User: The target is an AMP-binding protein from Streptomyces europaeiscabiei.

Target sequence: MELIPAHLLQPCFQRLAGGTGVRRGDRVLTQLPTTRELTAIFYGTSRRGAVFVPVNPSMKTYHLGKVLENPEPRLVIVANESVDRMREITSVPVDGIGSVWCEIR

Starting minibinder: HMSFEEHMMDFMAEARKEAVGVKSALRYIRIMKERFPKALAKMRADGLSEEEIAEAKRQHQESLEVLREIAEAEQ

Folding the sequences together gives this model.
């Protein structure tokens, strides 16, 4: 699995910290196994004043559906291979964290 | 009794709670460095192995390197 190179983390951070769609008080939910990308999201959401909602990567679909309803997040970030599954669960905007996340989002 | 992954997530979440509104990656690094010894103590109290403790330390250093790169970009 190829991780996001460190020099690309700055563009990803800019999208979270200063990008469109996430404002102070908005909730950002993540279901991610890696600590590297999570670190950038933890900092970016803190800087933005967003509410960060990390969930365990092993959380089952039923429980995840409940978390997503109450309260509904503004943005969901998951591993690239989980994007399609997450979009079946919620209509909330879903971004993948993988190697192309910074280039197209 | 939390798993390794739950311990690491808890550490990052606790550091972030302290960092609400912080706009400097250098200050975020300070918060993480101050809190990480507490996270290690919790891991040891829960009986996590020395291999898991070593992995936690490796991941923590990788996280600090990410924040340091962000801090340089903030210059």
């Amino acid at each position: 699995m190829e991780l996001i190179p460190a020099h690309l983390l700055q563009p990803c951070f800019q999208r979270l910290a200063g990008g469109t769609g996430v404002r102070r008080g908005d909730r950002v939910l993540t279901q991610l196994p890696t600590t590297r990308e999570l670190t950038a999201i933890f900092y970016g959401t803190s800087r933005r004043g967003a509410v960060f909602v990390p969930v365990n990567p092993s959380m089952k679909t039923y429980h995840l559906g409940k978390v997503l309803e109450n309260p509904e997040p503004r943005l969901v970030i998951v591993a690239n291979e989980s994007v399609d599954r997450m979009r079946e669960i919620t209509s909330v905007p879903v971004d993948g964290i993988g190697s192309v996340w910074c280039e197209i989002r | 009794h939390m798993s390794f992954e739950e311990h690491m997530m808890d550490f990052m979440a606790e550091a972030r709670k302290e960092a609400v509104g912080v706009k400097s990656a250098l200050r975020y690094i300070r918060i993480m460095k101050e809190r990480f010894p507490k996270a290690l103590a919790k891991m040891r109290a829960d009986g996590l192995s020395e291999e898991e403790i070593a992995e936690a330390k490796r991941q923590h250093q990788e996280s600090l390197e990410v924040l340091r790169e962000i801090a340089e970009a903030e210059q």

Model: All structures and binding outcomes here are predictions, with no affinity measurements behind them.

User: What does E69T do in the binder's third helix?

Model: Predicted binding is reduced. E69 rests against target A6, but the threonine variant cannot be placed reliably. Threonine is shorter and less suited to a helix, either of which could matter.

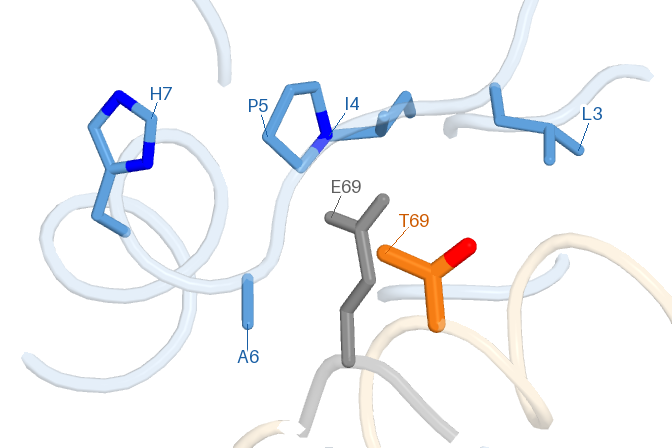
E69T near target A6 and H7, with the old side chain gray, the new one orange and target residues blue. Each close-up shows one of several predicted models, with close polar atoms joined by dashes; the description keeps to bonds found in a majority of the models.

User: And M12I, in the first helix?

Model: It is predicted to bind more weakly, with an uncertain pose. M12 lies against target L38 and F42. Isoleucine is also hydrophobic, but its branched shape may fit this patch less well than flexible methionine.

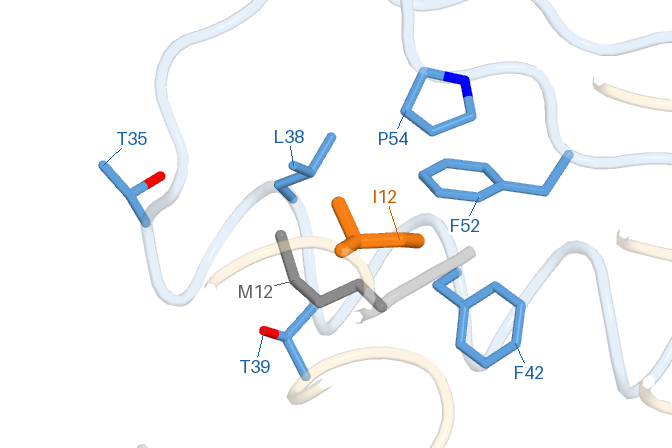
M12I with target L38, F42 and F52.

User: What about S63A, in the third helix?

Model: The modelled interaction gets weaker, and no dependable pose emerges. S63 touches and hydrogen-bonds to target T39. Alanine lacks the hydroxyl, suggesting that this small polar contact matters.

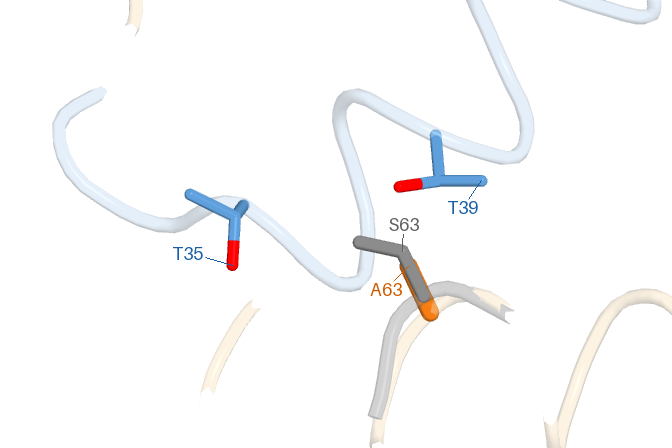
S63A laid onto the earlier design's pose, with target T35 and T39.

User: How does R16N fare in the first helix?

Model: It brings a large predicted gain and becomes the working design. R16 contacts target F42, T45, S46 and F52, hydrogen-bonding to T45 and the A50 backbone. N16 instead bonds to the backbones of F42 and F52 and still touches F52.

Binder M9 trades target L38 for V55, A13 reaches target P54, and V20 meets target G49, while V66 loses target L9. The compact amide probably lets the first helix settle against the target's strand.

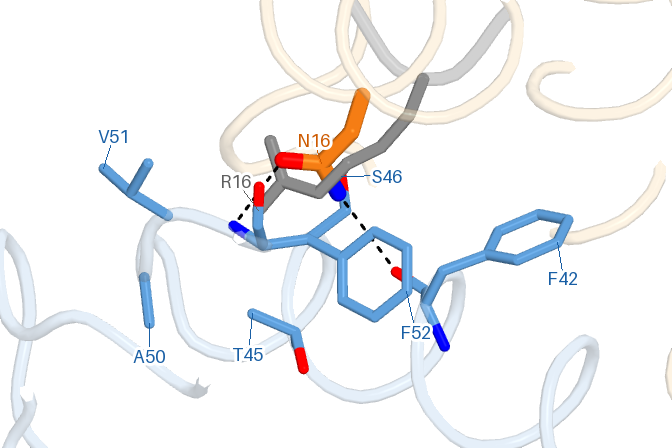
R16N with target F42, T45, S46, A50 and F52.

User: With N16 in place, what does Y28R do in the second helix?

Model: It is expected to reduce affinity sharply. Y28 touches target F42, Y43 and S46, and arginine keeps the first two. Binder A19 and S24 lose backbone hydrogen bonds to target S46 and Y43, and K23 loses side-chain contact with target R47. A charge beside the aromatic rings may unsettle the neighboring loop.

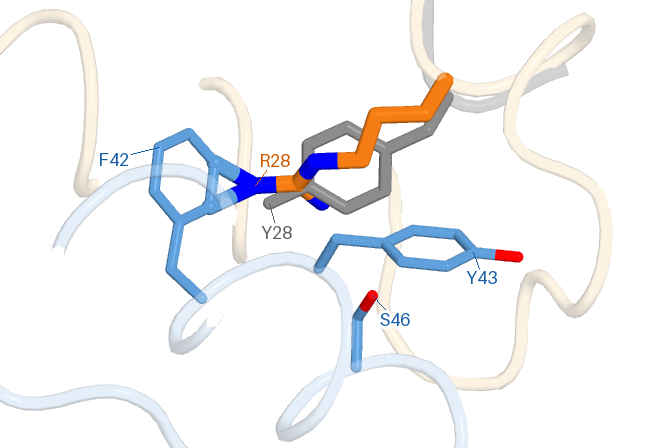
Y28R with target F42, Y43 and S46.

User: What about A73P, near the binder's C-terminus?

Model: The predicted loss is large, and the binding arrangement becomes doubtful. A73 touches target H7. Proline cannot donate a backbone hydrogen bond, so it probably distorts the end of the third helix.

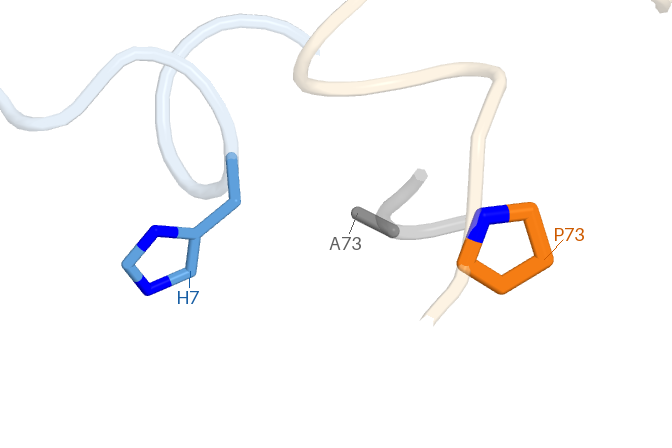
A73P laid onto the earlier design's pose, with target H7.

User: And K23R, in the loop after the first helix?

Model: Predicted binding is essentially unchanged, so K23 stays. Lysine lies against target R47 and makes backbone hydrogen bonds to target Y43 and R47. Arginine keeps the Y43 bond and the R47 contact, but drops the second bond and puts positive charge near R47, at little apparent cost.

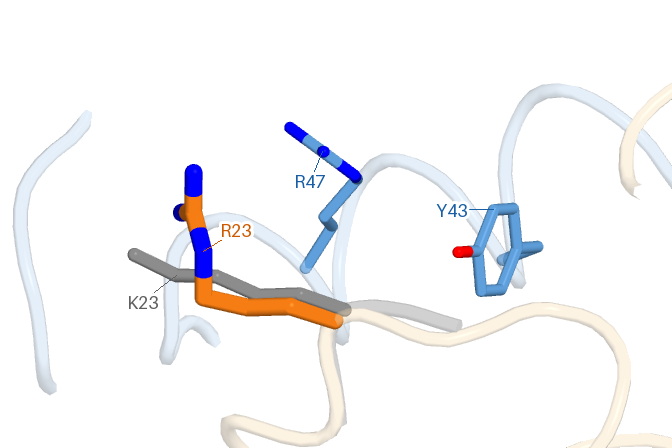
K23R with target Y43 and R47.

User: What does A13T do in the first helix?

Model: The modelled interaction is about as strong as before, and the mutation is not kept. A13 sits against target P54, whereas threonine only grazes it, and binder M9 loses target V55. These contacts seem to tolerate some loosening.

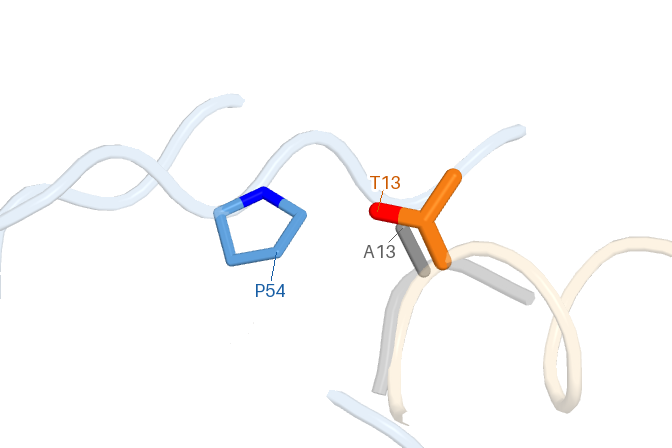
A13T with target P54.

User: Back in the loop, how about K23Y?

Model: This variant is predicted to bind more weakly. Like arginine, tyrosine keeps the backbone bond to target Y43 and the contact with R47 while losing the bond to R47. The contacts therefore don't explain the difference, though a rigid ring may suit the loop less well.

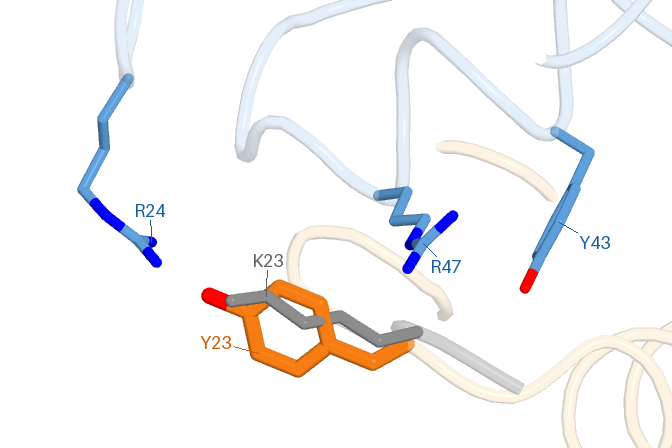
K23Y with target R24, Y43 and R47.

User: What happens with V66M, in the third helix?

Model: Predicted binding is greatly reduced. V66 touches target A6, R36 and T39; methionine gives up A6 and adds L9 and A40. Binder M9 shifts from target V55 to T34 and L38, and binder M32 reaches target T39. Meanwhile, N16 loses its bond to the target's F52 backbone and Y28 leaves target S46. The longer side chain may push the binder out of position despite the new contacts.

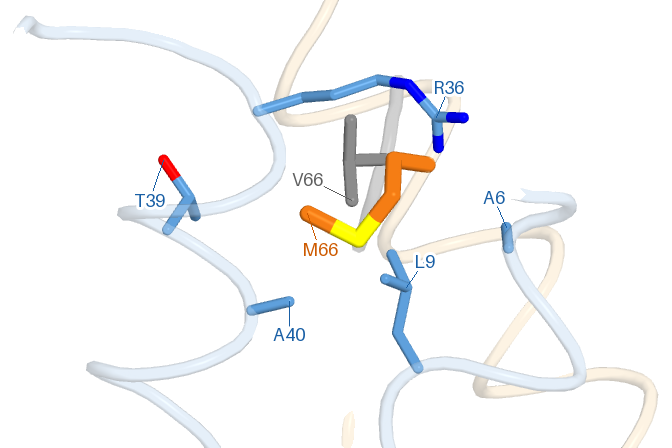
V66M with target A6, L9, R36, T39 and A40.

User: And E62Q, one turn earlier?

Model: It gives a predicted loss. E62 only brushes target R36, and glutamine makes fuller contact. Binder N16 and Y28 gain hydrogen bonds to target S46, but A19 and S24 lose their backbone bonds to the target, and I70 loses target Q10. Removing a negative charge near R36 may contribute, as may the disturbed loop.

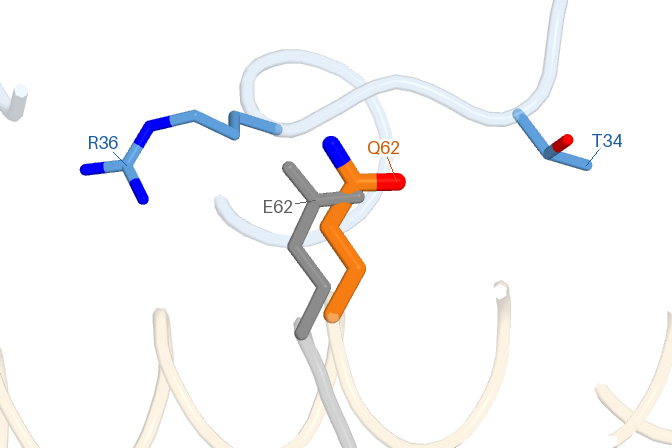
E62Q with target T34 and R36.

User: How does I70W fare in the same helix?

Model: The modelled interaction gets much weaker, with no trustworthy pose. I70 nestles among target A6, Q10 and Y43, a space that is probably too tight for tryptophan.

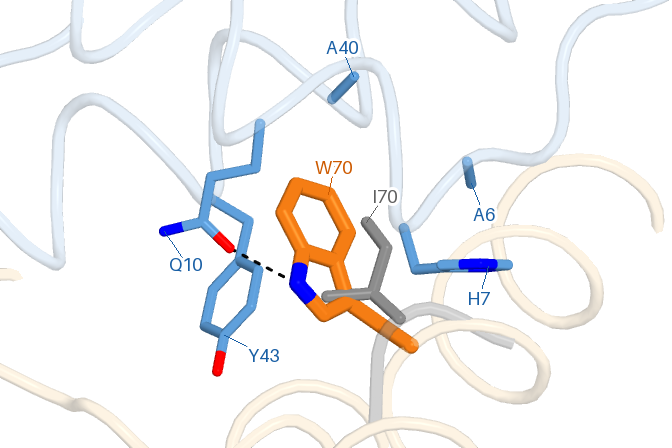
I70W with target A6, Q10 and Y43.

User: What about reversing the loop's charge with K23E?

Model: Predicted affinity stays about level, and the working design keeps lysine. Glutamate retains the backbone bond to target Y43 and touches R47, but loses the bond to R47 and forms no salt bridge. Since lysine, arginine and glutamate fare alike, charge seems unimportant here.

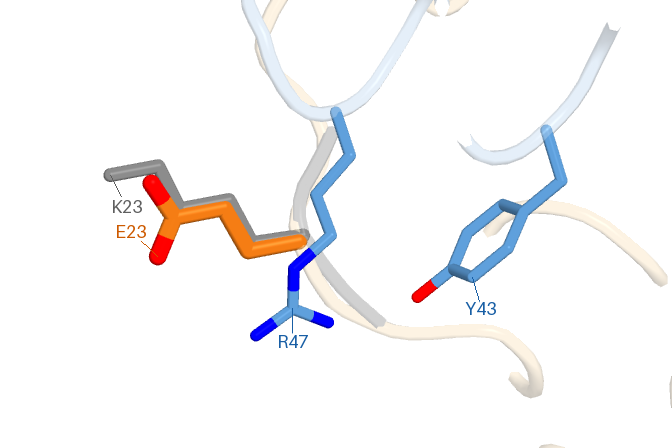
K23E with target Y43 and R47.

User: And S24Y, next door?

Model: A steep drop in affinity is expected, and the binder's placement is unresolved. S24 hydrogen-bonds to target Y43 through its backbone. Tyrosine could make that bond in principle, but its ring may crowd this closely fitted loop.

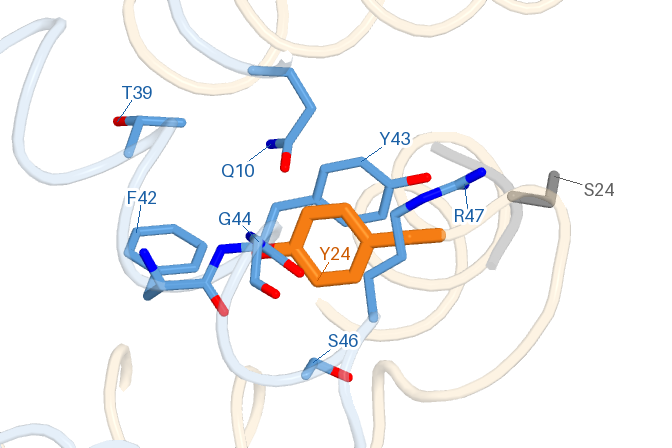
S24Y laid onto the earlier design's pose, with target F42, Y43, S46 and R47.

User: What does Y28M do in the second helix?

Model: It is predicted to bind more tightly and joins R16N in the working design. Methionine keeps tyrosine's contacts with target F42 and Y43 but loses S46, while binder I70 loses target Q10, so added contacts don't explain the gain. Arginine touches the same two rings, but methionine is uncharged and leaves the loop's backbone bonds intact. A flexible, nonpolar side chain may simply fit better.

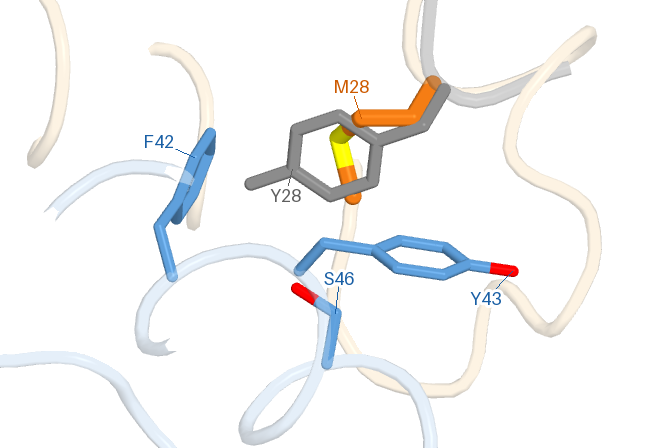
Y28M with target F42, Y43 and S46.

User: On that design, what about L67H in the third helix?

Model: It is expected to reduce affinity. L67 touches target T39 and Y43; histidine swaps T39 for F42. Binder S63 loses its contact and hydrogen bond with target T39, and M12 loses target F42, although N16 and M28 gain contacts with target S46. The polar ring probably disrupts the fit around T39.

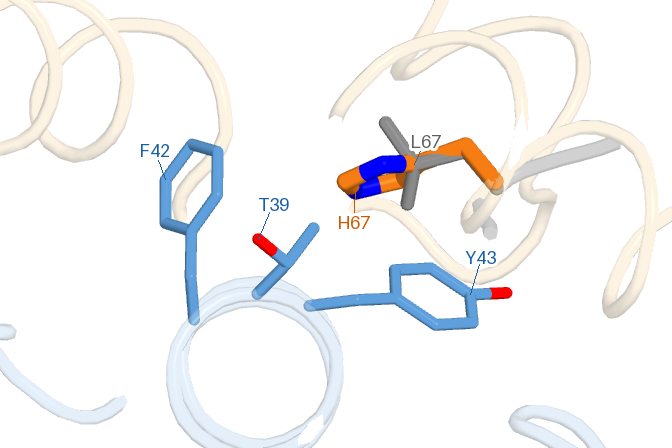
L67H with target T39, F42 and Y43.

User: And L26R, in the second helix?

Model: The modelled interaction gets weaker. Neither side chain contacts the target consistently, yet binder S24 and A25 lose their backbone bonds to target Y43, and E74 no longer rests against it. The effect looks indirect, perhaps through the shape of the nearby loop.

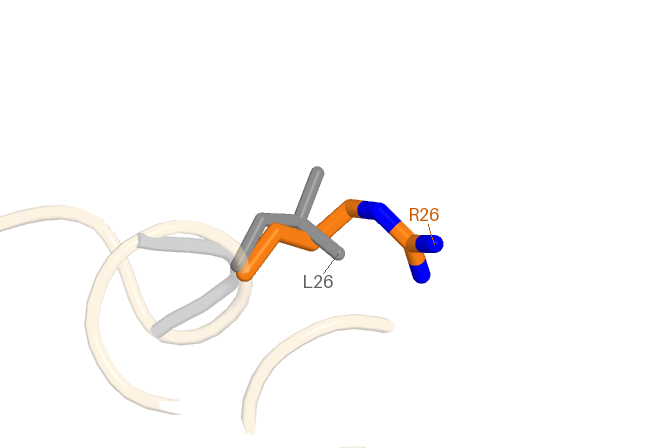
L26R, with no target residue close enough to be drawn.

User: Which design comes out best overall?

Model: R16N/Y28M, which is predicted to bind far more tightly than the start and has a confidently modelled interface.

Its sequence: HMSFEEHMMDFMAEANKEAVGVKSALRMIRIMKERFPKALAKMRADGLSEEEIAEAKRQHQESLEVLREIAEAEQ

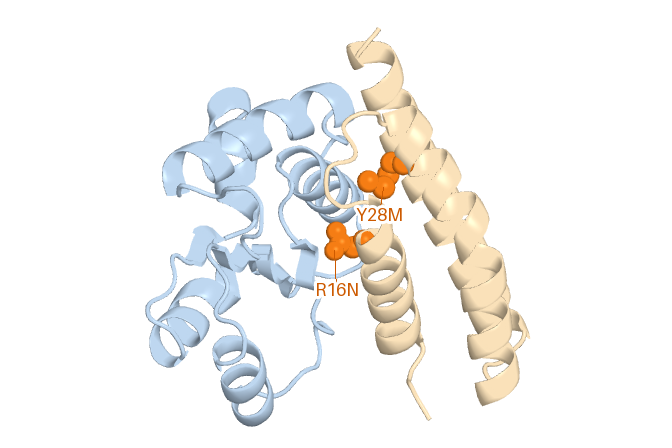
The final complex, with the target pale blue, the binder pale orange and the side chains that differ from the start as orange spheres.

User: What does this target want from a binder?

Model: The predictions favor flexible, nonpolar cover for target L38, F42 and Y43, supplied by binder M12 and M28, with L67 and I70 also against Y43. At binder position 16, they favor a short amide that bonds to the target's F52 backbone, with M9 and A13 beside target P54.

The binder's loop grips target Y43, S46 and R47 largely through backbone hydrogen bonds. Small S24 suits it, L26 may support it, and position 23 tolerates either charge. Along the third helix, the predictions favor S63's hydroxyl at target T39, compact V66, and glutamates at 62 and 69 near target R36. Binder E74 also pairs with target R47, though no round tests it.

They disfavor added bulk at binder positions 24, 66 and 70, tyrosine at 23, isoleucine at 12, arginine at 16, 26 or 28, histidine at 67 and proline at 73. Extra contacts alone do not improve predicted binding, and they can come at the cost of backbone hydrogen bonds elsewhere.